User: What surface does this nanobody cover on RADIALIS-like 4, a flowering-plant protein?

Target: MASSSMSTSSWTAREDKQFEMALAKFDKDTPDRWQKIARAVGGKSTEEVKRHYELLLRDVNDIESGRYPQPRYRNTN

Starting nanobody: QVQLVESGGGLVQVGGSLRLSCVVSGSSFRLHFVGWYRQAPGKRREMVADITLRGYTDYAGSVKGRFTISRDNAKKTSYLQMNNVKPEDTGVYYCRLSLLGDYWGQGTQVTVSS

This is the structural model for those sequences.
Amino acid sequence: MASSSMSTSSWTAREDKQFEMALAKFDKDTPDRWQKIARAVGGKSTEEVKRHYELLLRDVNDIESGRYPQPRYRNTN
Amino acid sequence: QVQLVESGGGLVQVGGSLRLSCVVSGSSFRLHFVGWYRQAPGKRREMVADITLRGYTDYAGSVKGRFTISRDNAKKTSYLQMNNVKPEDTGVYYCRLSLLGDYWGQGTQVTVSS
């Protein structure tokens, strides 16, 4: 038995677009960086955007290192 | 080692067009954000345009509608198309790779003349 609760659709295409644009714009490691990014995305907490960033970097680093990547960043929506 | 080489700068008349190129070696180009920045004499370096991994773009207000950033991942190249140039567009233009590392080119001069 499979249920709809096993879906990984937690980020929409619009949210991912806003995330990437905000990440490129707010590129300095200031205390308010993640608050600015979360505000730009809308509907995500600072913790959620930090986690999304960690998944992105993990995927990028896996690809650069030649590992067999599991696309964690792209699994949302 | 990562190297970024800008080209296509030069003299251009007001209202004219110019296309800058940034060719990258030593990296998996597609895994970086790309930015174009400029610096006029006596001024701070400022963002002009950037483009993300998925190709989403953003622009400084002063160049919106006139400049277009693009990337060709197969050629490891970013382009900045500059249309309807103005005297305030004069400066040294730098490309930048970010997200994984932070790398800058040496710059190419753009001079807008009347």

Reply: It covers two helical stretches, where hydrophobic patches lie beside the target's acidic Glu20 and Glu64, and reaches its loop residue Asp27. All structures and binding effects here are predictions, so experiments might disagree. Numbering runs sequentially along each chain, not by an antibody scheme.

User: If the nanobody swaps Phe33Tyr and Tyr56Trp were made, would binding suffer?

Reply: Yes, predicted binding suffers. Originally, Phe33 rests on target Leu23 and Ala24, and Tyr56 on target Lys17, Glu20 and Met21. Larger rings may fit poorly, but the variant has no reliable pose. The starting nanobody remains the best design so far.

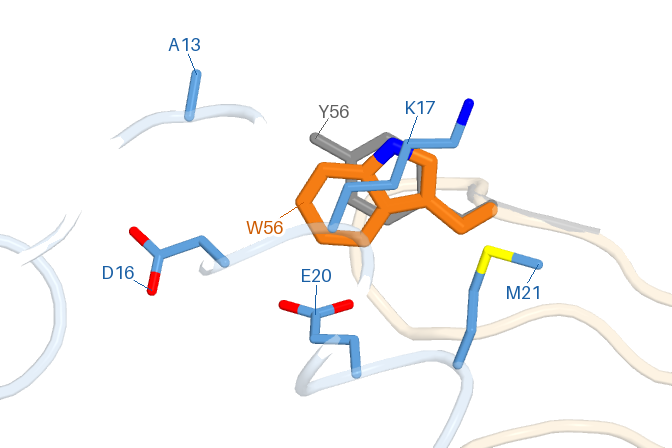
Tyr56Trp overlaid on the earlier pose near target Lys17, Glu20 and Met21, with the old side chain gray, the new orange and target residues blue. Throughout, dashed lines are the polar contacts of just the one model drawn; the text counts only contacts that most of the models share.

User: In short, what is the expected effect of Asp50Gly with Asp58Leu?

Reply: They are expected to enhance binding. These CDR2 aspartates only graze target Ala24 and Lys25, respectively. Gly50 makes no stable contact, while Leu58 lies against Lys25, plausibly suiting its hydrocarbon stem. Binder Tyr37 gains a hydrogen bond to target Asp27, and binder Arg54 one to target Arg74's backbone, though binder Leu53 loses its backbone bond to target Glu20. Both swaps carry forward.

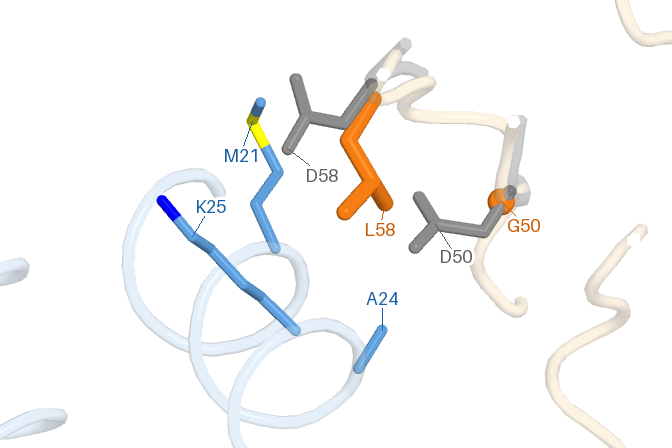
Asp58Leu and Asp50Gly beside target Met21, Ala24 and Lys25.

User: Can I order Leu58Asn without worrying about losing binding?

Reply: No, predicted binding drops sharply. Leucine's packing against target Lys25 gives way to a glancing contact with Met21, the pose shifts, and the bond to target Arg74 disappears. This single swap suggests that the site prefers a nonpolar partner.

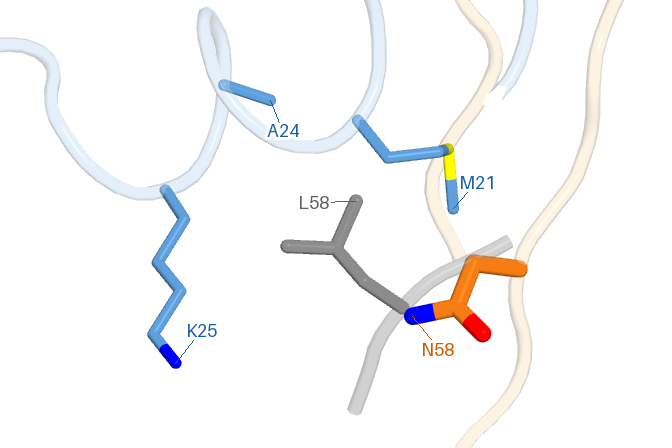
Leu58Asn beside target Met21, Ala24 and Lys25.

User: Would binding suffer with Ser28Arg, Phe33Tyr and Arg96Ser?

Reply: Yes, severely, in the prediction. This step alters the Phe33 ring and removes both Ser28's hydrogen-bonding hydroxyl at target Glu64 and Arg96's salt bridge to target Asp27. No dependable pose emerges to show which matters most.

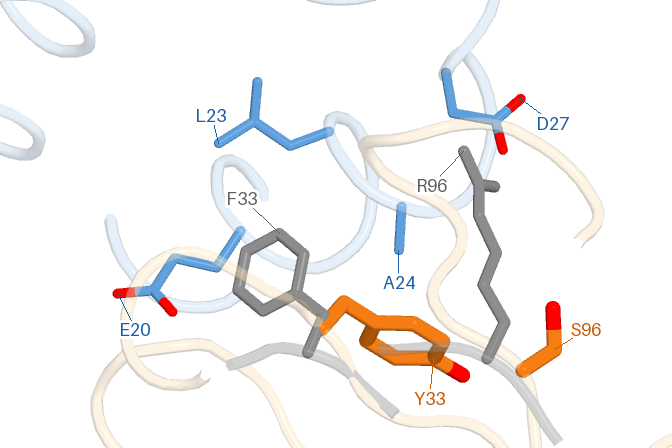
Phe33Tyr and Arg96Ser near target Leu23, Ala24 and Asp27.

User: What should I expect from Arg30Phe, Arg54Tyr and Leu100Lys?

Reply: Expect much weaker binding. Arg30 only brushes target Ile63, but Arg54 forms a salt bridge with target Glu20, and Leu100 covers target Val60 and Glu64. Losing that charge pair and burying a lysine could both hurt, though the new contacts are uncertain.

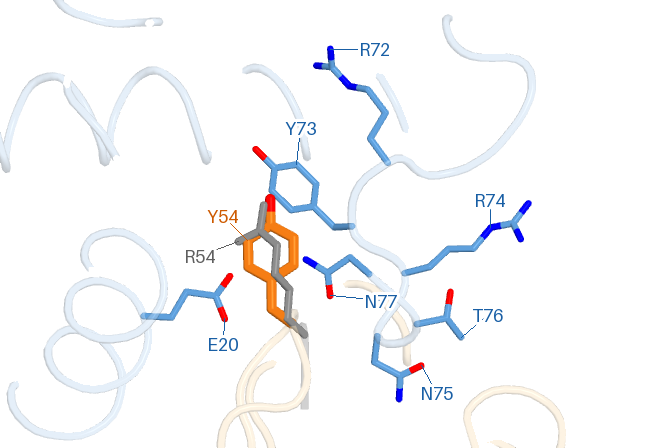
Arg54Tyr near target Glu20, Tyr73 and Arg74.

User: Can I safely order Arg30Lys with Tyr56Gly?

Reply: No, modelled binding falls steeply, with no trustworthy pose. Lysine preserves the charge near target Ile63, whereas glycine removes the ring covering target Lys17, Glu20 and Met21. That lost packing is a plausible cause, though it is not isolated.

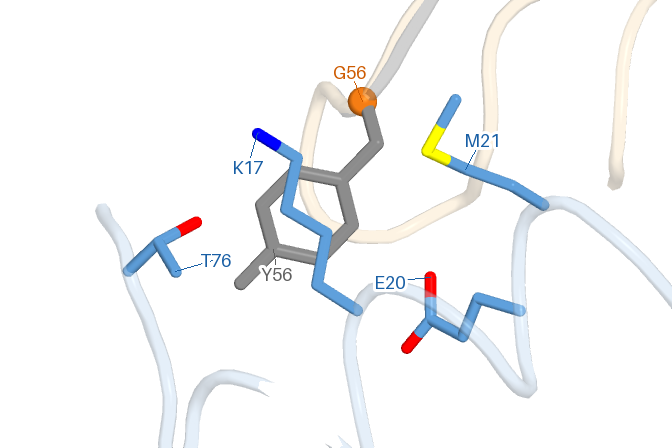
Tyr56Gly overlaid on the earlier pose near target Lys17, Glu20 and Met21.

User: If Tyr56Ile, Thr57Ile and Leu100Tyr were made, would binding suffer?

Reply: Yes, predicted binding suffers greatly. Thr57 hardly reaches target Met21, but the other two swaps reshape established packing. Isoleucine may replace a flat ring poorly, and tyrosine may crowd target Val60 and Glu64. The variant cannot be placed reliably.

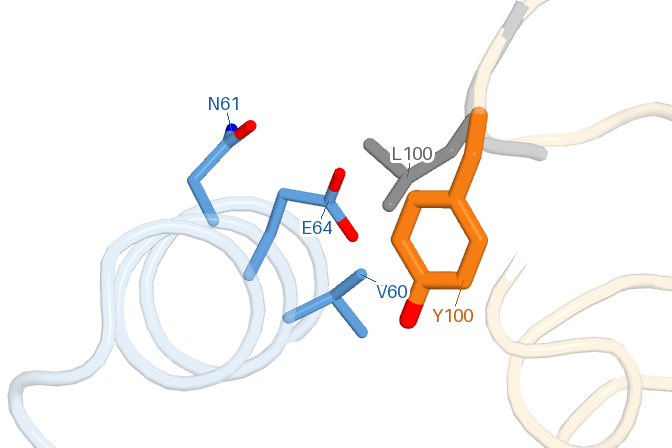
Leu100Tyr overlaid on the earlier pose near target Val60, Asn61 and Glu64.

User: Briefly, what should Ser28Leu, Leu99Thr and Leu100Lys do?

Reply: They are expected to diminish binding greatly, and the pose is unresolved. The CDR3 leucines cover target Leu56, Leu57 and Val60, a greasy patch that probably suits polar replacements poorly. Leu28 also lacks serine's hydroxyl for bonding to target Glu64.

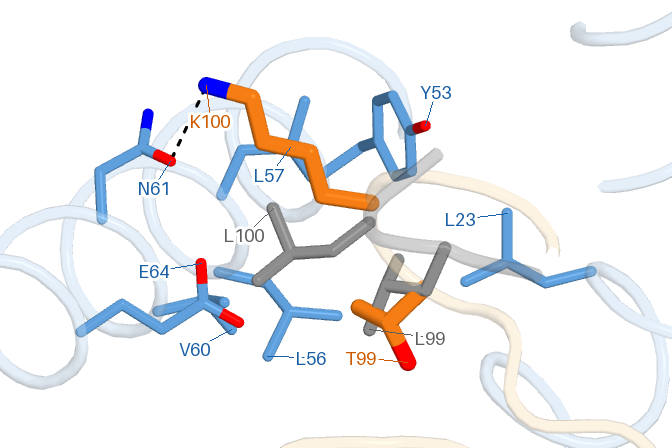
Leu99Thr and Leu100Lys near target Leu56, Leu57, Val60 and Glu64.

User: Can I order Phe33Tyr with Leu99Ile and keep binding?

Reply: No, a large loss is predicted. Both swaps look conservative, yet one adds a hydroxyl near target Leu23 and Ala24, and the other moves a branch beside target Leu56 and Leu57. The fit may be tight, but no credible pose confirms this.

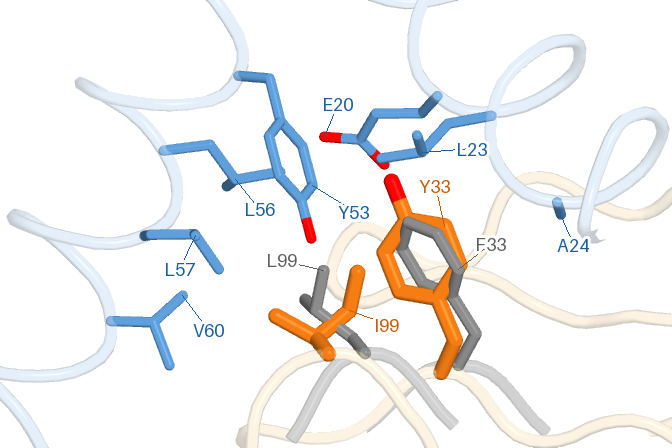
Leu99Ile and Phe33Tyr near target Leu23, Ala24, Leu56 and Leu57.

User: Would Phe33Tyr, Tyr56Glu and Leu58Met hurt binding?

Reply: Yes, modelled binding is far weaker. All three original residues lean on the target helix spanning Lys17 to Lys25. Glutamate might be repelled by target Glu20, but the new arrangement is uncertain and the effects cannot be separated.

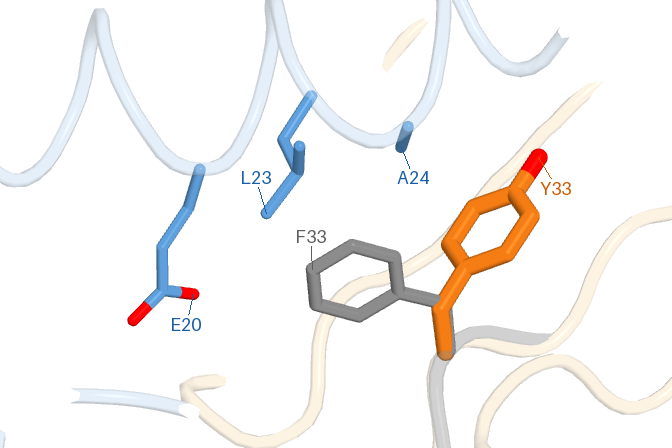
Phe33Tyr overlaid on the earlier pose near target Glu20, Leu23 and Ala24.

User: For my report, what is the expected effect of Leu31Ser?

Reply: It is expected to enhance binding. In CDR1, leucine touches target Val60, Ile63 and Glu64. Serine keeps the Val60 contact and hydrogen-bonds to Glu64, probably suiting this acidic edge better. Binder Arg30 settles against target Ile63, and the backbones of binder Ser28 and Leu53 bond to target Glu64 and Glu20, respectively. Although the hydrogen bonds gained earlier to target Asp27 and Arg74 vanish, this becomes the best design so far.

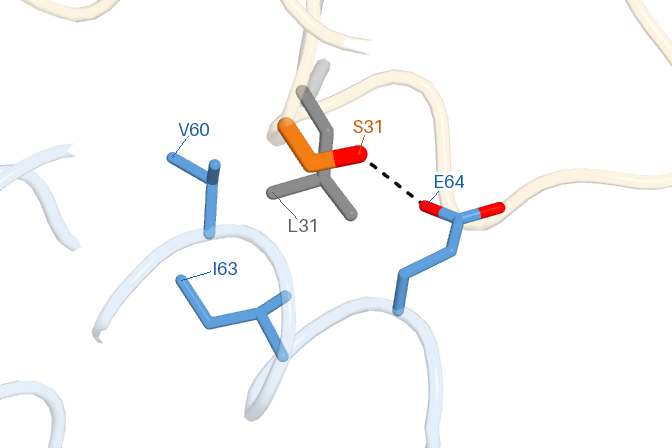
Leu31Ser beside target Val60, Ile63 and Glu64.

User: Can I order Tyr56Glu alone without losing binding?

Reply: No, predicted binding plunges, leaving no convincing pose. The swap removes the ring lying across target Lys17, Glu20 and Met21 and brings negative charge near Glu20. Both lost packing and repulsion may contribute.

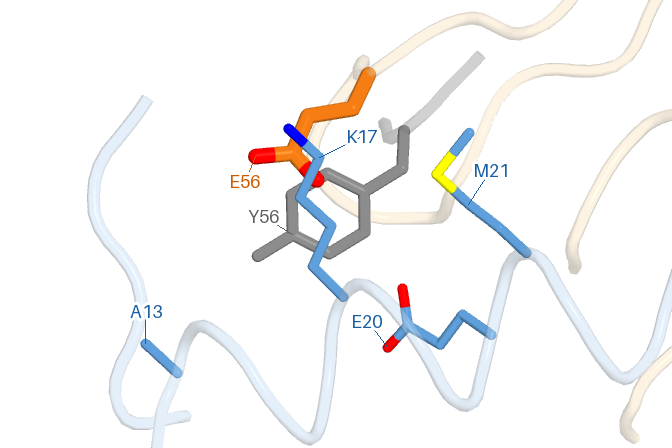
Tyr56Glu near target Lys17, Glu20 and Met21.

User: If Arg30Leu and Leu58Val were made, would binding suffer?

Reply: Yes, a steep decline is predicted. In the best design so far, Arg30 meets target Ile63, and Leu58 now rests on target Met21 and Ala24. Valine may be too short to reach them, but the variant's placement is too uncertain to tell.

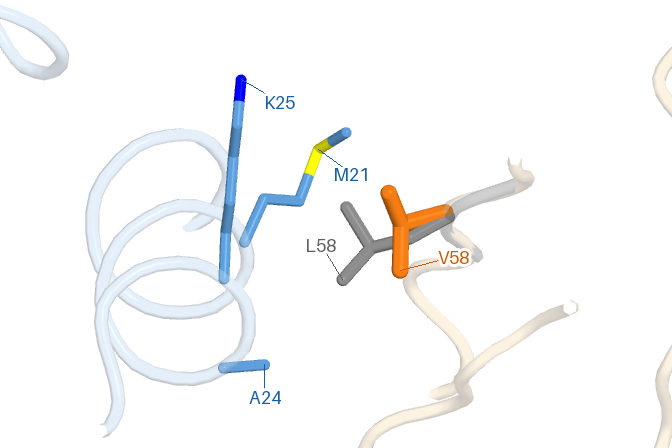
Leu58Val overlaid on the earlier pose near target Met21, Ala24 and Lys25.

User: What is the short answer on Thr52Leu with Leu99Arg?

Reply: They are expected to weaken binding greatly. This step removes Thr52's hydrogen bond to target Glu20 and puts a charge where Leu99 nestles against target Leu56, Leu57 and Val60. Either could explain why no clear pose emerges.

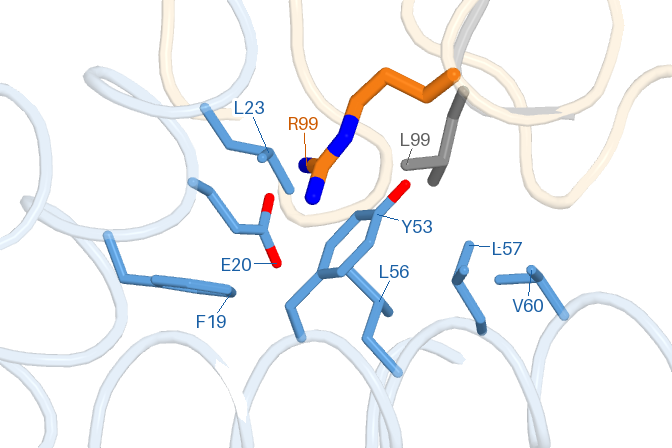
Leu99Arg overlaid on the earlier pose near target Leu56, Leu57 and Val60.

User: Can I order Phe33Tyr, Arg54Lys and Tyr56Phe without worry?

Reply: No, binding is predicted to drop. Tyr33 keeps its packing and adds a hydrogen bond to target Glu20's backbone, while Phe56 preserves tyrosine's contacts. However, Lys54 lacks arginine's salt bridges to target Asp16 and Glu20 and its hydrogen bond to target Tyr73. Those losses may outweigh the gain.

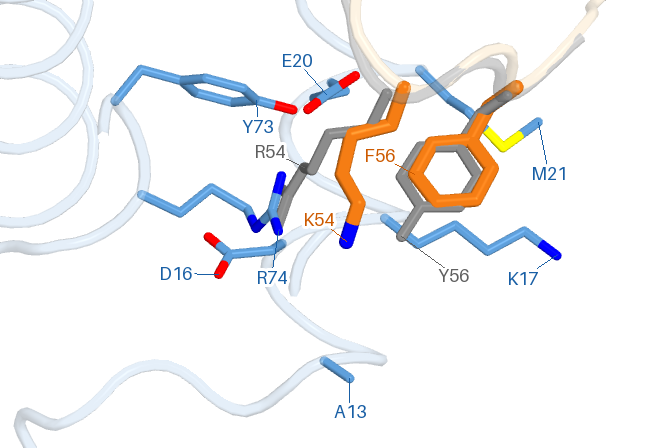
Arg54Lys and Tyr56Phe near target Asp16, Glu20, Met21 and Tyr73.

User: Would binding suffer with Arg30Ser, Gly50Asp and Tyr56Phe?

Reply: No, predicted binding actually improves, and all three swaps are kept. Ser30 only skims target Ile63, where arginine packs, and the restored Asp50 just grazes target Ala24. Phe56 still covers target Lys17, Glu20 and Met21, suggesting that tyrosine's hydroxyl is dispensable. These contacts do not explain the gain.

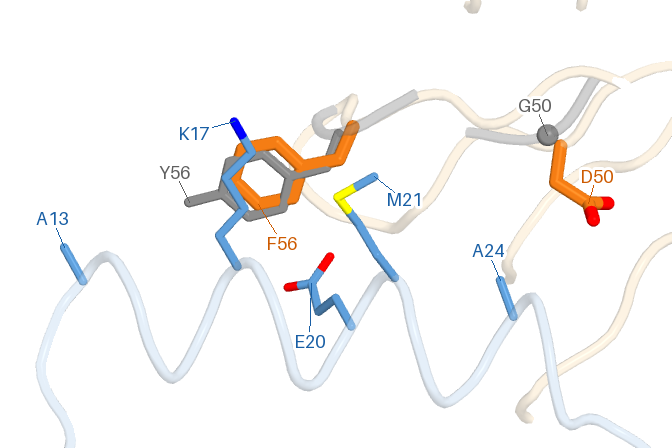
Tyr56Phe and Gly50Asp near target Lys17, Glu20, Met21 and Ala24.

User: Which design is best overall?

Reply: The one carrying Arg30Ser, Leu31Ser, Tyr56Phe and Asp58Leu, which is predicted to bind far better than the start, with a confidently modelled interface.

Final nanobody: QVQLVESGGGLVQVGGSLRLSCVVSGSSFSSHFVGWYRQAPGKRREMVADITLRGFTLYAGSVKGRFTISRDNAKKTSYLQMNNVKPEDTGVYYCRLSLLGDYWGQGTQVTVSS

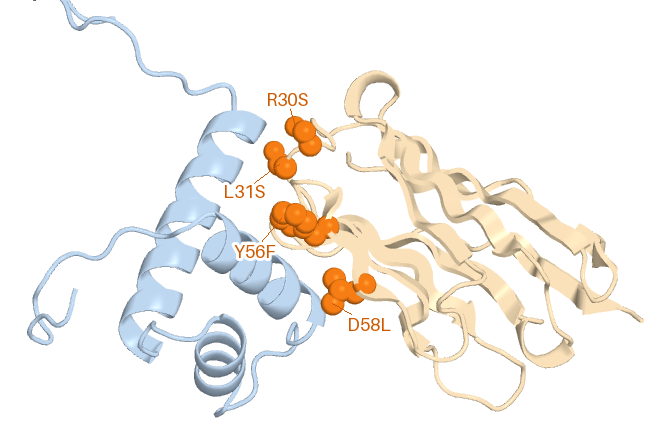
The final complex, with the target pale blue, the binder pale orange and side chains differing from the start as orange spheres.

User: What does this target want from a binder?

Reply: The predictions favor polar partners for its acidic residues: binder Ser28 and Ser31 at target Glu64, Thr52 at target Glu20, Arg54 at target Asp16 and Glu20, and Arg96 at target Asp27. Between these, they favor nonpolar packing, with binder Phe33, Phe56 and Leu58 on one helix and Leu99 and Leu100 on the other.

Single swaps support serine over leucine at binder position 31, leucine over asparagine at 58, and an aromatic ring over glutamate at 56. Combined swaps give less certain warnings, but the predictions favor avoiding tyrosine at 33, replacement of the salt-bridging arginines, and any change to the shape or charge of the CDR3 leucines at 99 and 100.